A nanobody against an HNH domain-containing protein: replacements and their predicted effects

The target is an HNH domain-containing protein from Actinomycetes: MTAPSIWDEEFITNWDEPLTRVHVSGRSMGWCEWCGKEKASEKHHRINRSQGGKWHPANIIDLCSADHREVTVNPEWAQSVGLSIPGHPQISPSAVPVRNRPNRQPDLWLHDNYLPAGKNTR
The first incumbent is a nanobody of 117 residues: QVQLVESGGGLVQPGGSLRLSCAASRSISSILMLGWYRQAPGKERESVASHIIRTRPWYADSVKGRFTISRDNAKNTVYLQMNSLKPEDTAVYYCTTLEDEDGAFSWGQGTQVTVSS

Co-folded model of the target and the binder:
Amino acid sequence: MTAPSIWDEEFITNWDEPLTRVHVSGRSMGWCEWCGKEKASEKHHRINRSQGGKWHPANIIDLCSADHREVTVNPEWAQSVGLSIPGHPQISPSAVPVRNRPNRQPDLWLHDNYLPAGKNTR
Amino acid sequence: QVQLVESGGGLVQPGGSLRLSCAASRSISSILMLGWYRQAPGKERESVASHIIRTRPWYADSVKGRFTISRDNAKNTVYLQMNSLKPEDTAVYYCTTLEDEDGAFSWGQGTQVTVSS
Repeated sequence: MTAPSIWDEEFITNWDEPLTRVHVSGRSMGWCEWCGKEKASEKHHRINRSQGGKWHPANIIDLCSADHREVTVNPEWAQSVGLSIPGHPQISPSAVPVRNRPNRQPDLWLHDNYLPAGKNTR
Repeated sequence: QVQLVESGGGLVQPGGSLRLSCAASRSISSILMLGWYRQAPGKERESVASHIIRTRPWYADSVKGRFTISRDNAKNTVYLQMNSLKPEDTAVYYCTTLEDEDGAFSWGQGTQVTVSS
């Protein structure tokens, strides 16, 4: 009889900050999910916390310091590319891809890690 | 911090197979994510396969069905089994691990895989 392992697949229903950080880091492999060229250093809420944004892999994107700064100083642009999502009307972050990424990167669909990244896996 | 050493790369003909190994300097049973990425000259880095705790293994669409990530905790080794290799799989392959929730990553030095006729 084998004891349960942290490597066993589990349907996760109660995301919190520590678990979300692990899964976002695992998804990014430590690289900025905007530029793809710099190490990530900031876990960014696409829907910010004050507007109900949760610690959940679909709402959190891994960014380098420079791109995180750009989101802060350029909110209209950040929203246009899916790095920020308005809190009203309420929209699931899984429905808003990060698009127009530099260096010919494809659109990034952020999911709860139970579904593979890619088309039609919202 | 975990030190990682990749091995098992080489020259192989299209349709062939290789198994890459990634030896860790200490136990991998407490690591939170195991992964492989690759980079060919002049191209962007591509995440290939990963296994994050409490999920099933993930694979890039370009390798799904052909590549398998696995681990052997007793040997502190991560594997990437690569079958039905194609010339576009030619790259340096790197393994990576996530040691804790604070995002402390380790990366290896890479191993060259060349697929040509």

Where does the nanobody sit? In the starting model it covers a target helix running through L19, V22, H23 and G26, plus loops around W7, E9, E10, M29, W31 and K37. Binder residues I53, L32 and L98 rest on V22, while F105 lies against S25, M29 and G30. Binder R54 and R56 form salt bridges with target E10 and E9, and framework E44 pairs with K37. Numbers simply count along each chain, so they are not a standard antibody scheme.

How are the outcomes known? Everything here is computed: a structure prediction model supplies the poses, and its interface score, not a laboratory assay, decides whether a candidate counts as better or worse. Each candidate is compared with the incumbent, the best design so far.

1. Comment on whether I to P at position 53, in CDR2, with L to T at position 98, in CDR3, favours binding to the target. It strongly disfavours binding, by prediction, and the incumbent stays. I53 had rested on I6, W7 and V22, with a backbone H-bond to H23, and L98 on V22 and S25. The model now places neither residue reliably. Proline's rigid ring and threonine's smaller, more polar side chain may both suit this site poorly, but the pair cannot be separated.

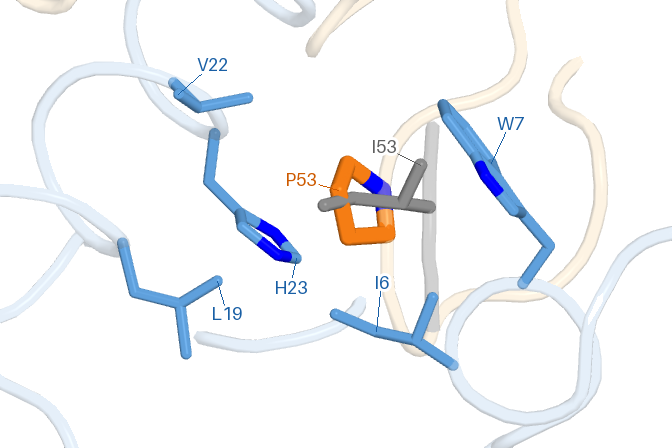
I to P at position 53, with target residues I6, W7, L19, V22 and H23; the old side chain is gray, the new one orange and the target blue. Each close-up shows one of several predicted models, with close polar atoms joined by dashes; the text goes by what most predictions agree on, which may be fewer bonds.

2. Could you say whether, after I to Y at position 53 and F to L at position 105, in CDR3, the binder attaches to the target better than before? No, it is predicted to attach far less well, so the incumbent remains. Y53 touches I6, L19 and V22 but gives up W7 and the backbone H-bond to H23. L105 keeps M29 and G30 but loses S25. Contacts from M33 to M29 and from E44 to K37 vanish too. Tyrosine's bulk may fit poorly here, though either replacement could be responsible.

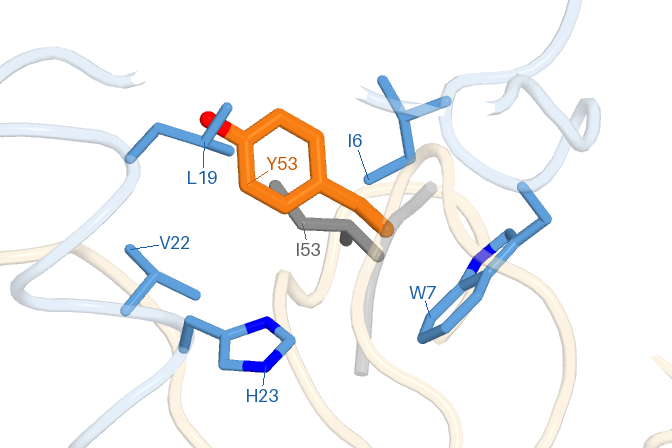
I to Y at position 53, with target residues I6, W7, L19, V22 and H23.

3. Does G to M at position 103, in CDR3, reduce the binder's affinity for the target? No, predicted affinity increases, and this candidate becomes the incumbent. G103 only grazed S25, whereas M103 lies against R21 and V22. The likely reason is that a long, nonpolar side chain adds contact where glycine has none to offer. The gain comes despite the loss of the R56 salt bridge with E9 and of L98's contact with V22.

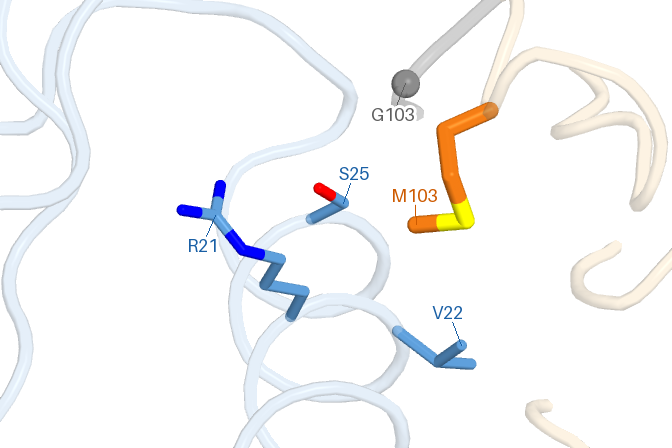
G to M at position 103, with target residues R21, V22 and S25.

4. Would the variant with L to I at position 32 and G to A at position 35, both in CDR1, and F to I at position 105 be a stronger or a weaker candidate for binding the target? Much weaker, by prediction; the incumbent holds. L32 had rested on V22, G35 had skimmed M29, and F105 had covered S25, M29 and G30. None of the three new residues has a dependable position in the model. Isoleucine lacks phenylalanine's flat aromatic ring, which may matter at 105, but the blame cannot be divided.

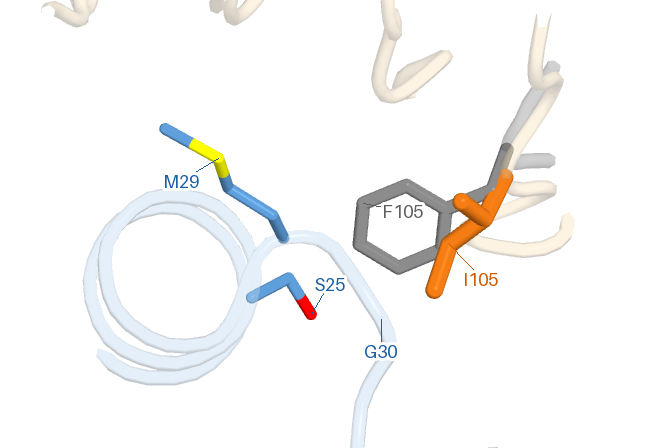
F to I at position 105, laid onto the earlier design's pose, with target residues S25, M29 and G30.

5. I am working through a panel of designs: does M to A at position 33, in CDR1, make the binder stick better to the target? No, it is predicted to make binding worse, and the incumbent is kept. M33 had sat against G26 and M29; A33 merely brushes W7 and G26. The H-bond from H51's side chain to the backbone of W7 also disappears. Alanine is probably too short to replace the lost nonpolar contact.

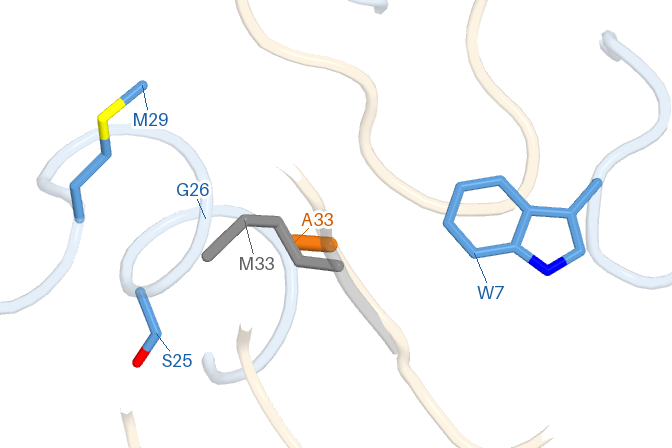
M to A at position 33, with target residues W7, S25, G26 and M29.

6. Does I to Y at position 31, in CDR1, favour or disfavour binding to the target? It does neither, by prediction, and the incumbent is unchanged. I31 lightly touched W7, and Y31 lightly touches W7 and I6. The larger aromatic ring seems to find little extra surface, which would fit the flat result.

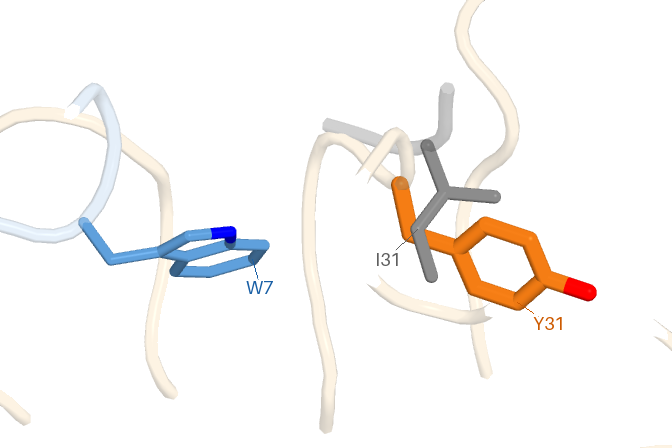
I to Y at position 31, with target residue W7.

7. After L to V at position 34, in CDR1, and F to H at position 105, does the binder attach to the target better than before? Yes, the prediction is that it attaches better, and both replacements are carried forward. V34 has less hold on W7 than L34 had. H105 still covers S25, M29 and G30, and its side chain adds H-bonds to the backbone of S25 and G30. The R56 salt bridge with E9 and L98's contact with V22 return as well. Histidine's polar ring can form H-bonds that phenylalanine's cannot, a plausible source of the gain, though the two replacements were not tested apart.

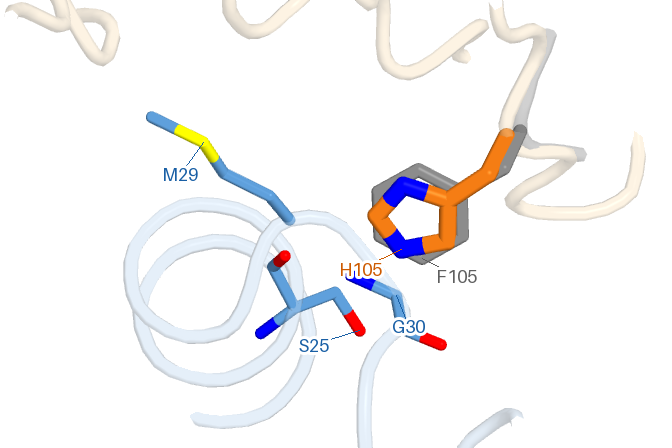
F to H at position 105, with target residues S25, M29 and G30.

8. Is the binder's affinity for the target reduced by I to L at position 52, in CDR2, with L to R at position 98? Yes, predicted affinity falls sharply, and the incumbent stands. I52 had touched H23 and G26, and L98 had touched V22 and S25; the model is sure of neither replacement's place. Arginine's charge may be unwelcome where leucine met V22, but the change at 52 cannot be excluded.

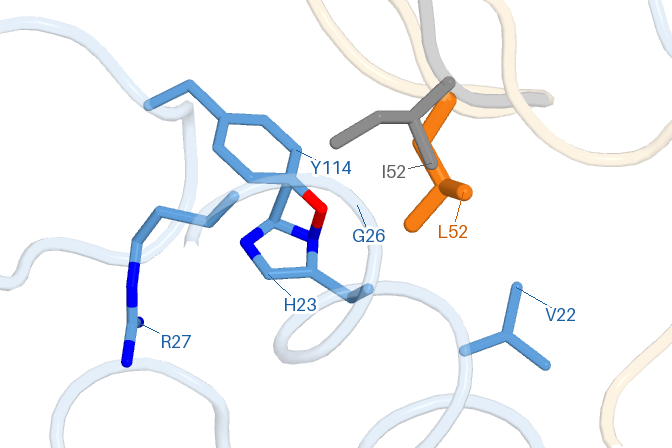
I to L at position 52, with target residues V22, H23, G26, R27 and Y114.

9. With G to D at position 35, R to F at position 56, in CDR2, and T to R at position 96, in CDR3, is this a stronger or a weaker candidate? Far weaker, the model predicts, so the incumbent is retained. G35 had grazed M29, R56 had paired with E9, and T96 had rested on M29. No new residue settles into a trustworthy position. Phenylalanine has no charge with which to answer E9, one possible cause among three.

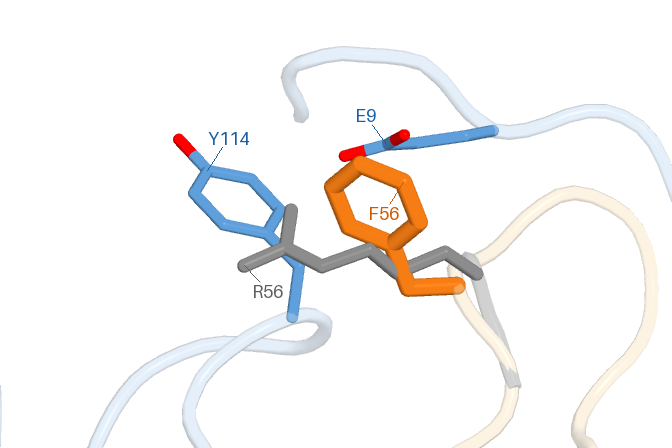
R to F at position 56, laid onto the earlier design's pose, with target residues E9 and Y114.

10. Does combining M to A at position 33, T to S at position 55, in CDR2, and E to D at position 99, in CDR3, make the binder stick better to the target? Yes, it is predicted to improve binding, and all three replacements join the incumbent. The contacts do not explain why. A33 again touches W7 and G26 only lightly, S55 swaps T55's firmer contact with N113 for faint ones with several residues, and position 99 has no lasting target contact before or after. Alanine at 33 was predicted to hurt when it came alone in an earlier incumbent, so its effect may depend on its surroundings.

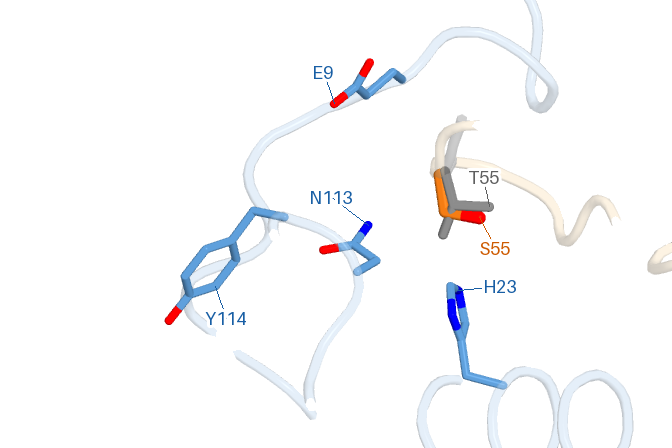
T to S at position 55, with target residues E9, H23, N113 and Y114.

11. How does S to E at position 55 bear on binding to the target? It neither favours nor disfavours it, by prediction, and the incumbent remains. S55 had only light contacts; E55 reaches W15 and H23. Meanwhile Y37 loses W31 and M103 loses R21. The new contacts may simply be offset by those losses.

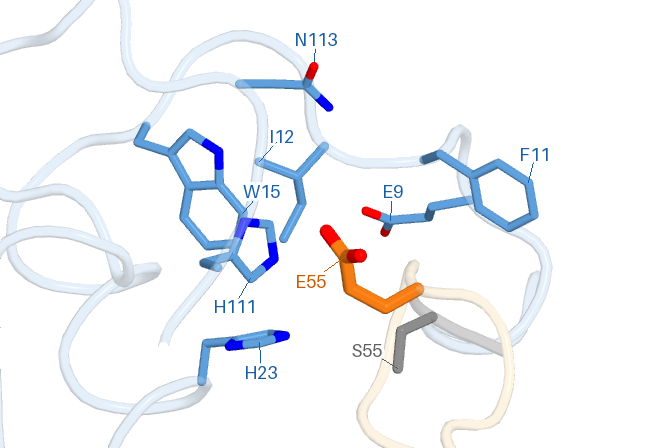
S to E at position 55, with target residues E9, F11, I12, W15, H23, H111 and N113.

12. Could one say that R to M at position 54, in CDR2, helps the binder attach better? No, about as before, according to the prediction; the incumbent stays. M54 gives up the salt bridge with E10 but keeps the backbone H-bonds with I6 and E10 and the contacts with E10, I12 and L19. It also gains a backbone H-bond to Y114. Methionine is long and nonpolar, so it can probably preserve much of the contact without the charge.

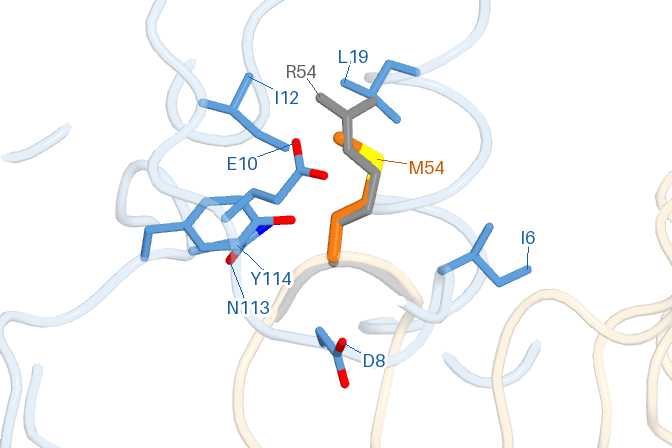
R to M at position 54, with target residues I6, D8, E10, I12, L19, N113 and Y114.

13. Does H to L at position 51, in CDR2, reduce affinity for the target? No, predicted affinity seems steady, and the incumbent is unchanged. Both H51 and L51 lie against W7, while R54 picks up F11. Leucine's nonpolar side chain seems an adequate partner for the tryptophan.

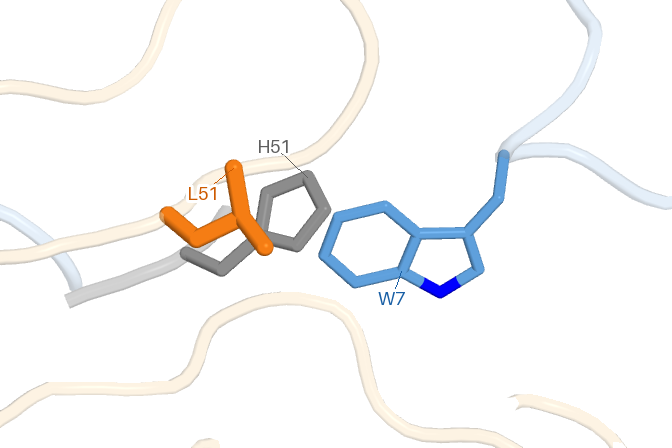
H to L at position 51, with target residue W7.

14. Would R to Y at position 54, R to Q at position 56 and L to W at position 98 together give a stronger or a weaker candidate? Much weaker, by prediction, and the incumbent holds. Y54 keeps only L19, losing its backbone H-bonds and the salt bridge with E10. Q56 makes no lasting contact with the target, while W98 still covers V22 and S25. Y37 also loses W31, and E44 loses K37. Removing two positive charges that faced E9 and E10 is a likely contributor, though the changes came together.

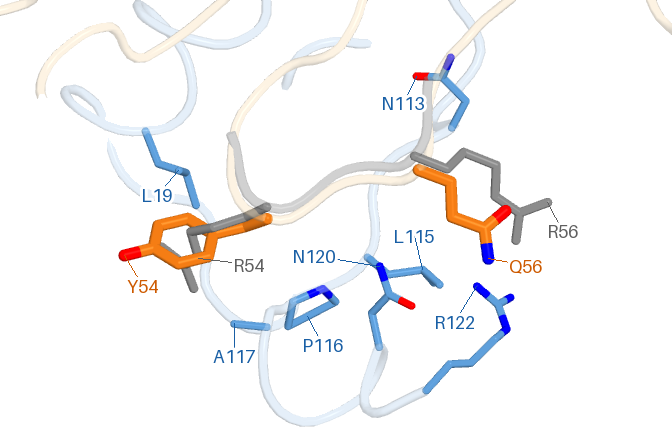
R to Y at position 54 and R to Q at position 56, with target residues L19, N113, L115, P116, A117, N120 and R122.

15. Is binding to the target improved by L to M at position 32 with S to D at position 50, in CDR2? No, it is predicted to stay roughly where it was, so the incumbent is kept. M32 rests on V22 as L32 did. D50, where serine had only grazed M29, forms a salt bridge with R122, and H51 regains its side-chain H-bond to the backbone of W7. Why these additions bring no predicted gain is not clear from the contacts.

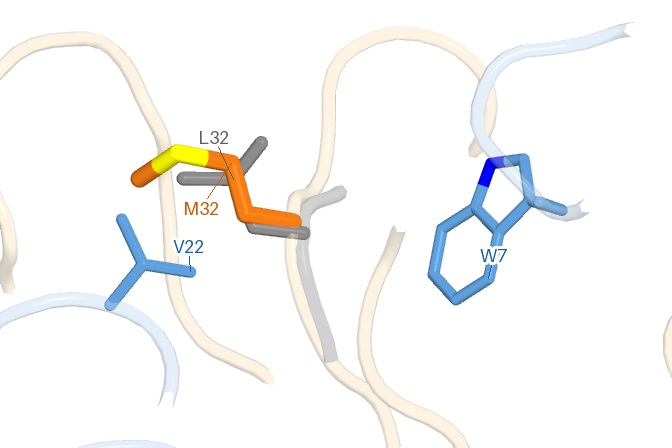
L to M at position 32, with target residues W7 and V22.

16. Comment on whether L to K at position 32 and R to K at position 54 favour binding to the target. They do neither good nor harm, by prediction, and the incumbent stands. K32 has a looser hold on V22 than L32 had. K54 keeps every contact of R54, including the salt bridge with E10, and H51 gains an H-bond to the backbone of W7. Lysine shares arginine's positive charge, which probably explains why 54 tolerates the change.

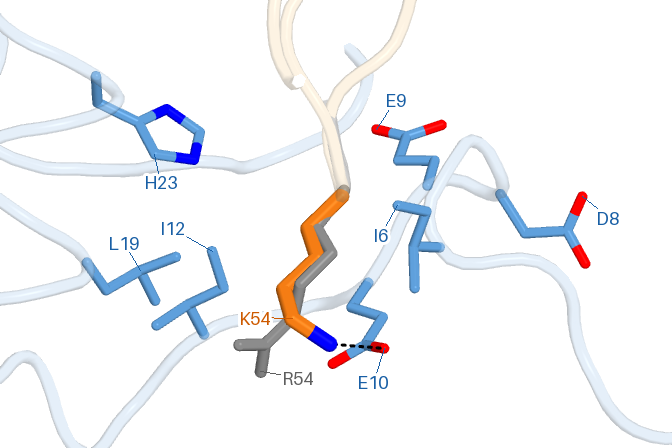
R to K at position 54, with target residues I6, D8, E9, E10, I12, L19 and H23.

17. After H to N at position 51, S to I at position 55 and T to S at position 96, does the binder attach better? No, it is predicted to attach less well, and the incumbent remains. N51 still meets W7, and I55 gains H23 and Y114, but S96 only skims M29. S47 loses M29, and H105 loses both H-bonds to the backbone of S25 and G30. Those lost H-bonds may account for the decline, but no single replacement can be blamed.

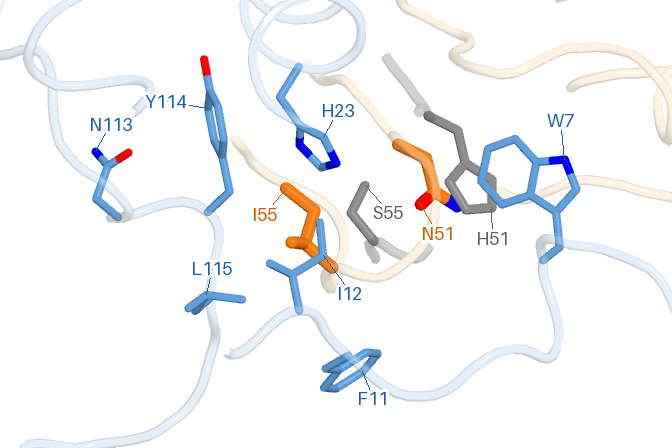
S to I at position 55 and H to N at position 51, with target residues W7, F11, I12, H23, N113, Y114 and L115.

18. Does putting S at position 54 in place of R, L at 56 in place of R, and K at 98 in place of L reduce affinity for the target? Yes, predicted affinity drops heavily, and the incumbent is not displaced. R54 and R56 had paired with E10 and E9, and L98 had rested on V22 and S25. All three new residues lack a reliable place in the model. Serine and leucine carry no charge to meet those acids, a probable but unisolated cause.

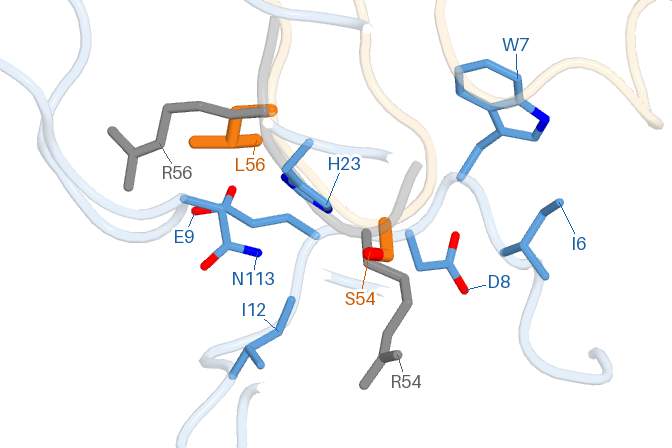
R to S at position 54 and R to L at position 56, laid onto the earlier design's pose, with target residues I6, W7, D8, E9, I12, H23 and N113.

Which design stands at the end? It is the tenth candidate, carrying M103, V34, H105, A33, S55 and D99, and it is predicted to be far better than the start: QVQLVESGGGLVQPGGSLRLSCAASRSISSILAVGWYRQAPGKERESVASHIIRSRPWYADSVKGRFTISRDNAKNTVYLQMNSLKPEDTAVYYCTTLDDEDMAHSWGQGTQVTVSS

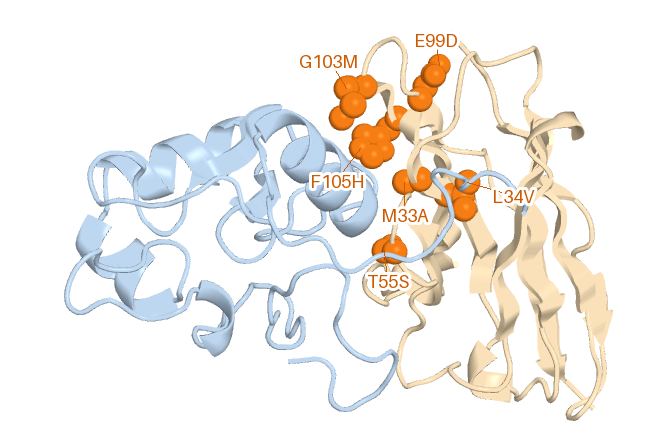
The whole final complex, with the target pale blue, the binder pale orange and the side chains that differ from the start shown as orange spheres.

What does this target want from a binder? The predictions favor a nonpolar core over V22 and its neighbours. A long, nonpolar residue at 103 has the clearest support, since methionine was tested there alone. I53 and L98 are best kept: every replacement tried at either was predicted to be far worse, though always in company. At 105, a ring that can also form H-bonds, as histidine does, looks better than leucine or isoleucine, again with partners clouding the comparison.

Facing the acidic residues E9 and E10, the predictions favor positive charge at 56 and a long side chain at 54. Lysine and methionine both serve at 54, so charge there is not essential, while tyrosine and serine appeared only in candidates that fell far behind. At 56, the uncharged replacements all came in poor combinations, yet one improved candidate lacked the salt bridge, so arginine is a sensible default, not a proven need.

Positions 31, 32, 51 and 55 look more forgiving, although some combinations involving the last three did badly. Alanine at 33 depends on context. Glycine at 35 is safer left alone, as both candidates that changed it fared far worse. Above all, avoid stripping charge from 54 and 56 together, or placing a polar or charged residue at 98.